# Designing a minibinder against PTS lactose/cellobiose transporter subunit IIA

The target is PTS lactose/cellobiose transporter subunit IIA from Anaerococcus.

Target sequence: MNNLEEICMQLITFAGSAKSSYIEAMTQARYGELDRARDLISKGKDAYSKCHEIHQQMFTENFNLDESMKTILLVHAEDQMMASETICILAEEIIKSYERIINLENKGES

Starting binder sequence: MKTIEVDIYLPKVNGEPPPPEEINKRVMRALRKARREAKPGEELVIIRVHYPNGTVNTYYVPVKKQ

Predicted starting complex, target first:
């Protein structure tokens, strides 16, 4: 079992990687690369699944969360996980919006 | 209080950043090195991971292991 520090470092790393993929997905969608954008969302979700697994395990393996939530590292890990999840939701909406824009542009050319 | 600041610039590997497992290994290696080289008064390690798309992921870790 990894110690709490190592767990929090992993959470921050995997959440950060997911966030980077979601941000890149929105950039690719802006440039019309919708298939690449969707692949990047999927990649980000794969990275986040590790965070979710470890995060859920913290609650079922009886870590002392009250004492642990006073540490700056744990608070930051939770913040990054929530930010990553929120950005995923927004990225998916942005991709849907660009798909509609591209479709309107194609209709306007015909 | 003094800080140790470490910046890690991720490469592209086949057009993508490295997988998160490799990124974590790099971060943990940097943390261990910073802890070994810490001077008196240095109490916090700040690690910034720079992704190729400009995103920055930041860690704030005590020099003394908790």
């Amino acid at each position: 079992m990894n110690n709490l520090e190592e767990i929090c470092m992993q959470l921050i790393t995997f959440a950060g990687s997911a966030k980077s993929s979601y941000i890149e997905a929105m950039t690719q969608a802006r440039y019309g690369e919708l298939d690449r954008a969707r692949d990047l969302i999927s990649k980000g979700k794969d990275a986040y699944s590790k965070c979710h697994e470890i995060h859920q395990q913290m609650f079922t393996e009886n870590f002392n969360l009250d004492e642990s939530m006073k540490t700056i590292l744990l608070v930051h890990a939770e913040d990054q996980m929530m930010a990553s999840e929120t950005i995923c939701i927004l990225a998916e909406e942005i991709i849907k919006s660009y798909e509609r824009i591209i479709n309107l542009e194609n209709k306007g050319e015909s | 209080m003094k800080t140790i600041e470490v910046d890690i610039y991720l490469p592209k590997v086949n057009g993508e950043p490295p997988p998160p497992e490799e990124i974590n290994k790099r971060v943990m290696r940097a943390l261990r090195k910073a802890r070994r080289e810490a001077k008196p008064g240095e109490e916090l390690v700040i690690i910034r991971v720079h992704y190729p798309n400009g995103t920055v992921n930041t860690y704030y870790v005590p020099v003394k292991k908790q």

All structures and binding effects described here are computed, not measured in a laboratory.

## Design 1

What does P17L+Y51G do to the starting binder? It is predicted to weaken binding greatly. The binder's loop gains a contact from L17 to target S20, but glycine in strand 2 gives up the tyrosine's packing against target S17 and S20 and its hydrogen bond to the S17 backbone. Losing the ring may outweigh the gain, though neither mutation is tested alone. The starting binder remains the working design.

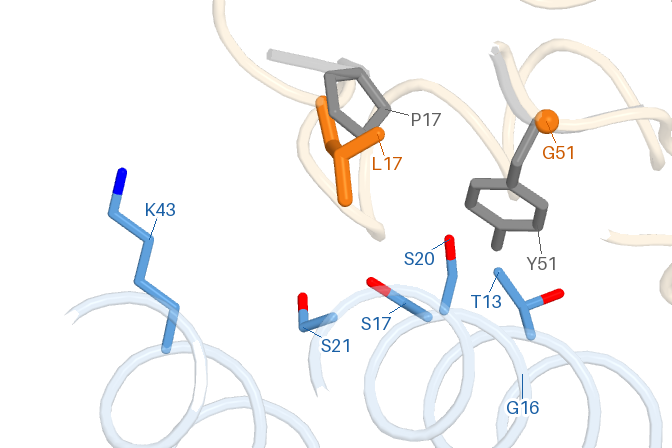
P17L+Y51G near target T13, G16, S17, S20, S21 and K43, with old side chains gray, new ones orange and target residues blue. Dashes in these pictures mark polar contacts in a single prediction; only those that persist from model to model count as bonds in the text.

## Design 2

Does R35K, in helix 1, make a difference? Computed binding goes up, and the mutation joins the working design. Lysine keeps arginine's salt bridge to target E5. Binder L31 now rests against target M9, while binder T55 loses its hydrogen bond to target S20. The smaller charged group may let the helix settle differently.

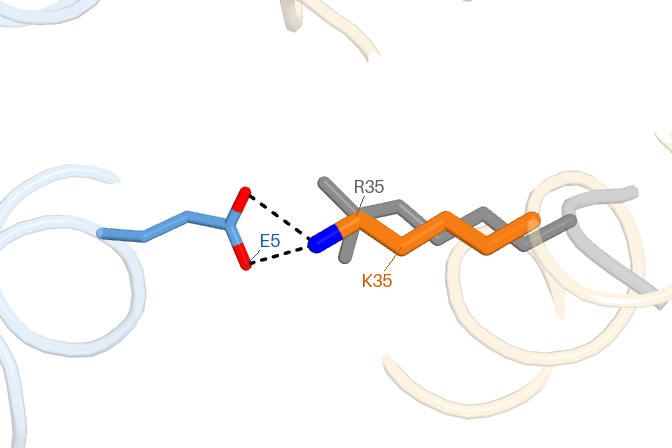
R35K beside target E5.

## Design 3

How does E16D+N24L fare? It is predicted to strengthen binding, and both mutations are kept. The shorter aspartate preserves the loop's salt bridges to target R36 and K43 without glutamate's close approach to the negative target D39. In helix 1, leucine gives up a hydrogen bond to target T13 but extends its packing from target Q10 and T13 to M9. Less repulsion, more hydrophobic contact or both could be responsible.

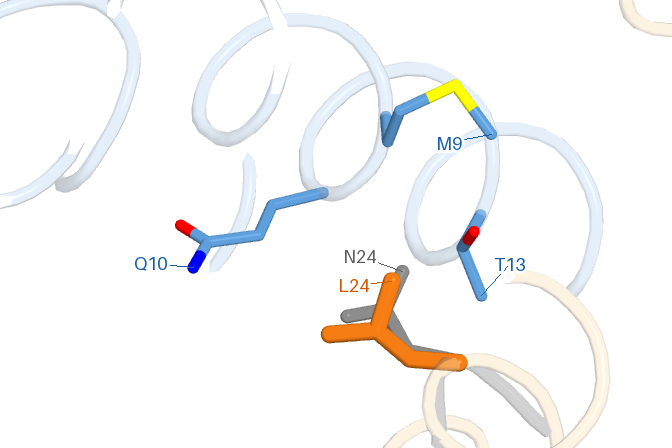
N24L beside target M9, Q10 and T13.

## Design 4

What happens when V27A+L31A trims helix 1? Computed binding is about unchanged, and the working design stays. Binder position 27 only grazes target M9 before and after, while A31 loses leucine's packing there. New contacts from binder M28 to target M1 and E6 may compensate.

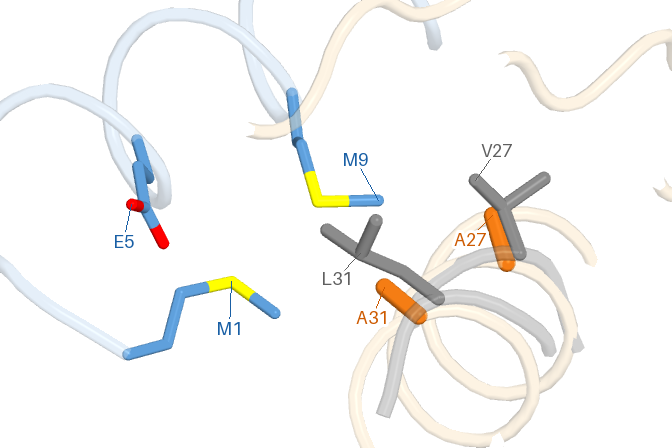
V27A+L31A near target M1, E5 and M9.

## Design 5

What about V27A+M28R? This design is inferior by the score. Binder R28 trades methionine's packing against target M9 for a salt bridge to target E6, and binder V61 loses touch with target M9 and L73. With binder position 27 also shortened, too little may be left to cover target M9.

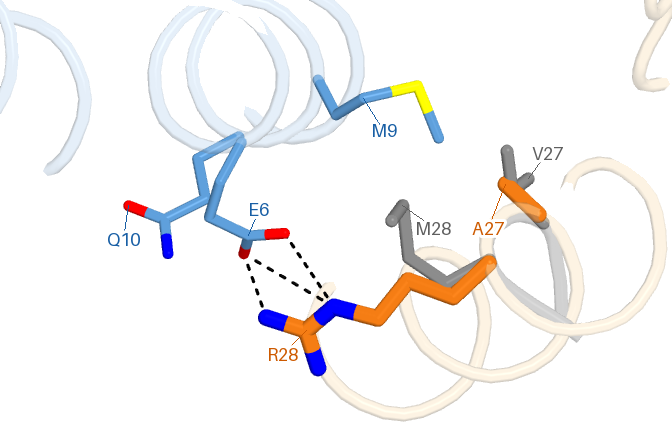
V27A+M28R near target E6, M9 and Q10.

## Design 6

How does helix 1 respond to P20E+I23L? Computed binding goes down. Binder E20 still lies against target F14 and S17, adding a hydrogen bond to the serine, and binder L23 still meets target T13. The cost may lie nearby: binder D16 loses its salt bridge to target K43, and binder E21 leaves target F14.

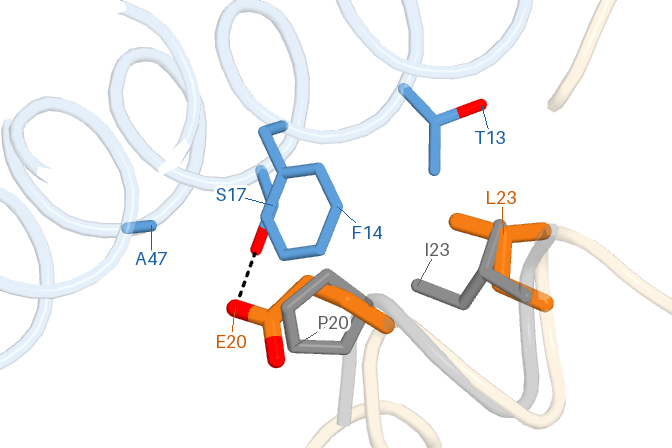
P20E+I23L near target T13, F14, S17 and A47.

## Design 7

What does L31A do alone? It is predicted to weaken binding sharply. Alanine scarcely reaches target M9, and binder M28 shifts from that methionine to target E6. Thinner coverage of M9 is a plausible cause, but design 4 tolerates the same mutation, so its effect appears to depend on its neighbours.

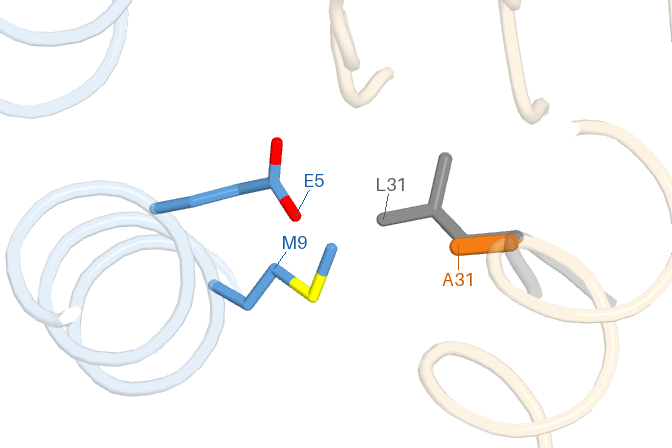
L31A beside target E5 and M9.

## Design 8

Where does L24T+Y59R lead? Computed binding falls steeply. Binder T24 keeps target Q10 but lets go of M9 and T13. In strand 3, R59 retains the hydrogen bond to target T13 without tyrosine's packing against it, and binder N57 loses its hydrogen bond to the target I12 backbone. These more polar side chains probably suit this largely nonpolar patch poorly.

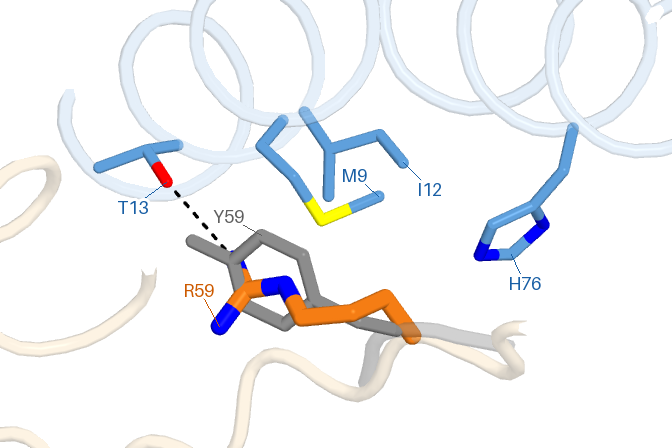
Y59R among target M9, I12, T13 and H76.

## Design 9

How does L31A+P62R compare with the working design? It is far inferior by the score. Binder R62, in strand 3, keeps contact with target M69 and adds a backbone hydrogen bond to target E5. Packing around target M9 thins as in design 7, and the arginine apparently does not make up for it.

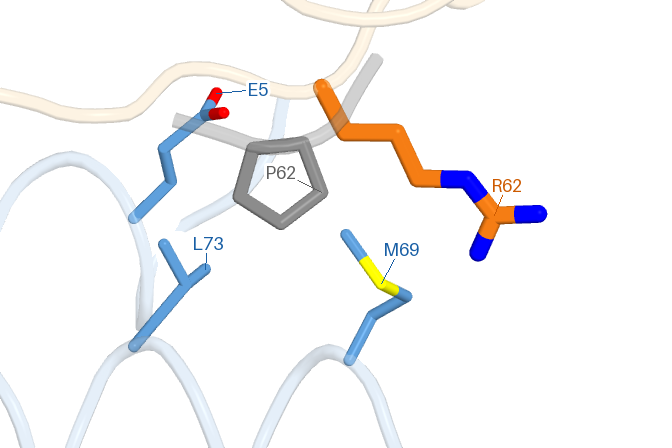
P62R near target E5, M69 and L73.

## Design 10

And L31M+P62A? The pair is predicted to weaken binding greatly. Binder M31 still meets target M9, and binder A62 still meets target M69. Binder V61 loses target L73, but that also happens in design 4, so the contacts do not explain the drop.

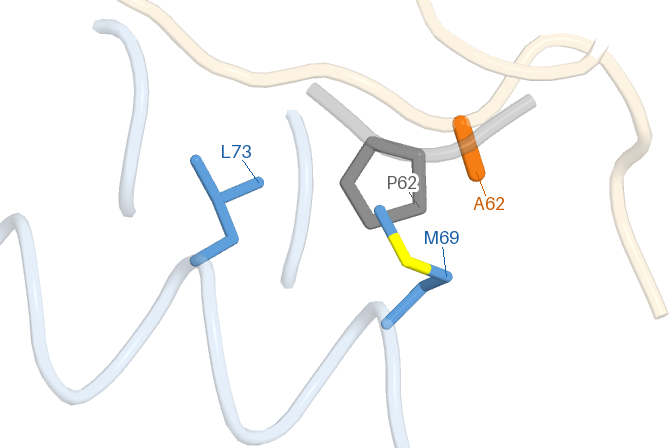
P62A near target M69 and L73.

## Design 11

What follows from L24V+Y60H? Computed binding holds about level, and neither mutation is kept. Binder V24 retains target Q10 and T13 while exchanging M9 for F14. In strand 3, H60 replaces packing against target H76 with a backbone hydrogen bond to it. The trades may roughly cancel.

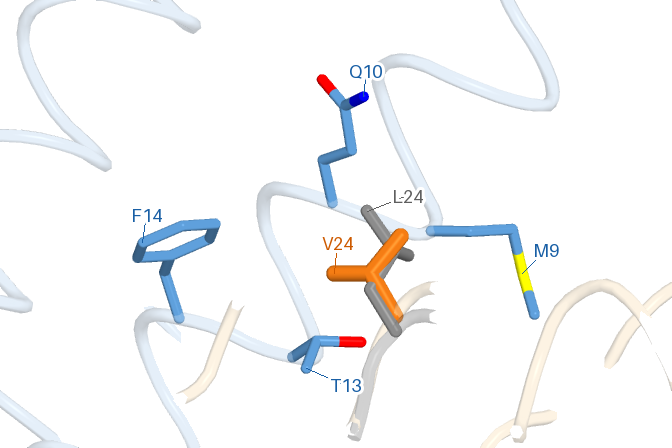
L24V beside target M9, Q10, T13 and F14.

## Design 12

Does the extra carbon of V61L matter in strand 3? Computed binding goes down sharply. Leucine keeps valine's contacts with target M9 and L73 but loses target E5. That seems a small change for so large an effect; valine's compact, beta-branched shape may suit this strand position better.

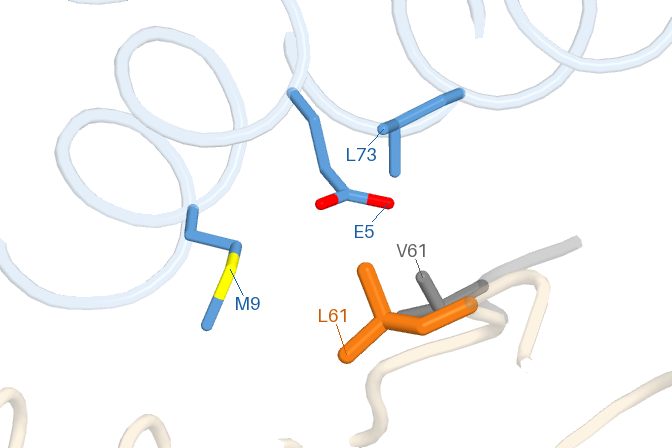
V61L among target E5, M9 and L73.

## Design 13

What does P20V bring? It is inferior by the score. Valine adds target T13 to proline's contacts with target F14 and S17, but binder E21 leaves F14, as in design 6. Proline's rigid ring may help position this end of the helix.

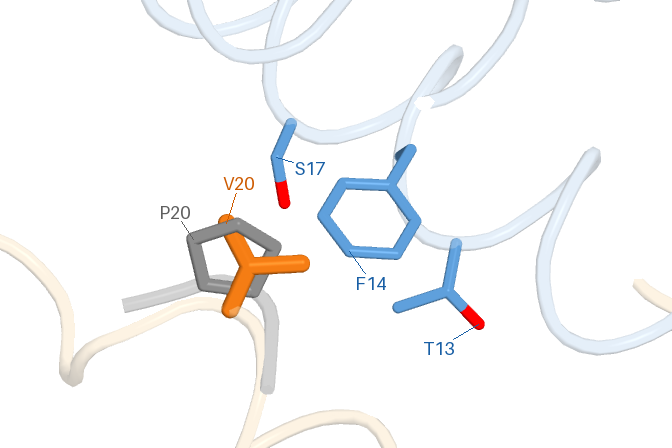
P20V beside target T13, F14 and S17.

## Design 14

How do the aromatic rings of D16W+P62Y fare? They are predicted to weaken binding. Binder W16 lies against target E24 and L40 but forfeits the salt bridges to target R36 and K43. Binder Y62 leaves target M69 and only brushes target E5 and I72. Either loss could account for the result.

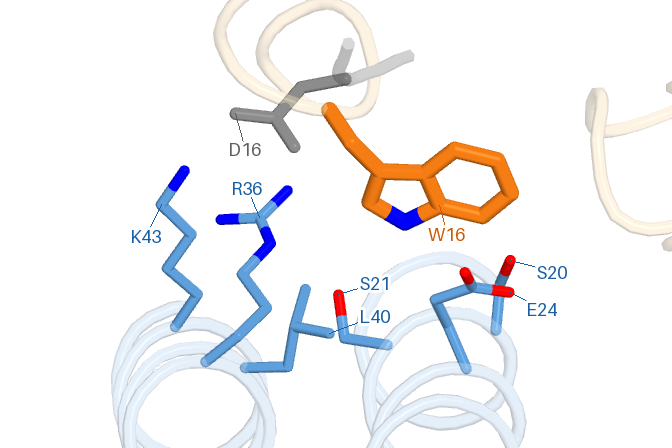
D16W near target S20, S21, E24, R36, L40 and K43.

## Design 15

What is the effect of P20A+Y59M? Computed binding drops a long way. Binder A20 keeps target F14 but loses S17. Binder M59 still touches target I12 and T13, yet lacks tyrosine's contact with target M9 and its hydrogen bond to T13. As in design 8, the tyrosine seems valuable, though its contribution is not isolated.

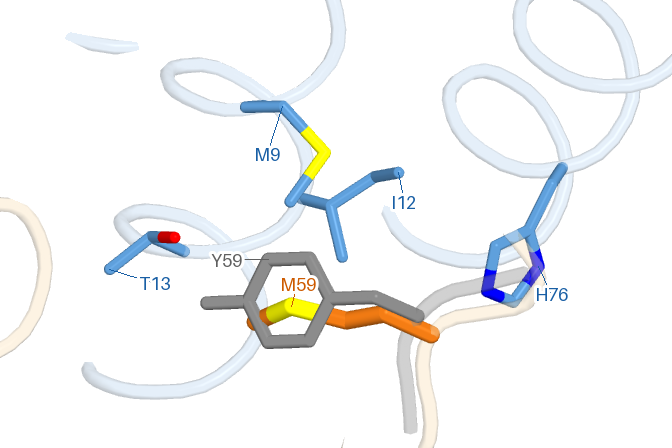
Y59M among target M9, I12, T13 and H76.

## Design 16

What happens with M28R+L31A? It is predicted to strengthen binding and becomes the working design. Binder R28 forms a salt bridge to target E6. Although binder positions 28 and 31 both give up packing against target M9, binder V27 now supplies it, and binder L44 reaches target M69.

Since L31A alone is far inferior by the score, M28R makes the difference in this background. Design 5 has the same salt bridge with the opposite outcome, suggesting that the arginine needs the binder to keep V27, make room at position 31, or both.

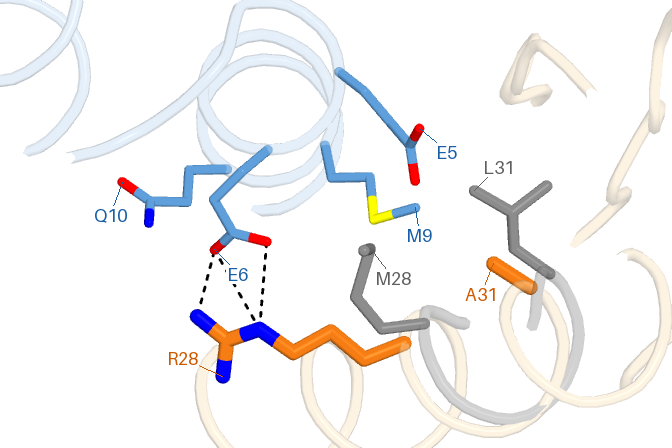
M28R+L31A near target E5, E6, M9 and Q10.

## What the predictions favor

Design 16 is the best overall. It carries E16D+N24L+M28R+L31A+R35K and is predicted to bind far more strongly than the starting binder, with a confidently modelled interface.

Final sequence: MKTIEVDIYLPKVNGDPPPPEEILKRVRRAARKAKREAKPGEELVIIRVHYPNGTVNTYYVPVKKQ

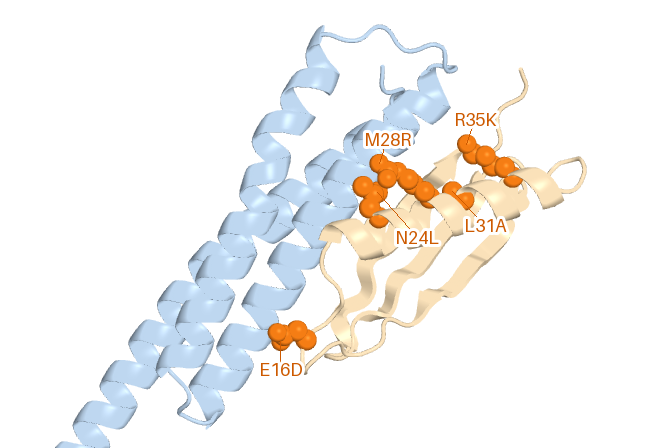
The final complex, with the target pale blue, the binder pale orange and the mutated side chains as orange spheres.

The predictions favor nonpolar coverage of target M9, I12 and T13, shared among binder I23, L24 and V27 in helix 1 and Y59 and V61 in strand 3. Around this patch they favor complementary charges: a short acid at binder position 16 for target R36 and K43, lysine at 35 for target E5, and arginine at 28 for target E6, in company with binder V27 and A31.

They also favor keeping binder P20 against target F14 and S17, binder Y51 over target S17 and S20, and binder P62 beside target M69, though the last two are only changed alongside other mutations.

Changes to avoid in the binder include replacing those prolines, removing the rings at 51 or 59, enlarging V61 to leucine and shrinking L31 alone. An added contact does not guarantee better computed binding, and binder positions 27, 28 and 31 are best judged together.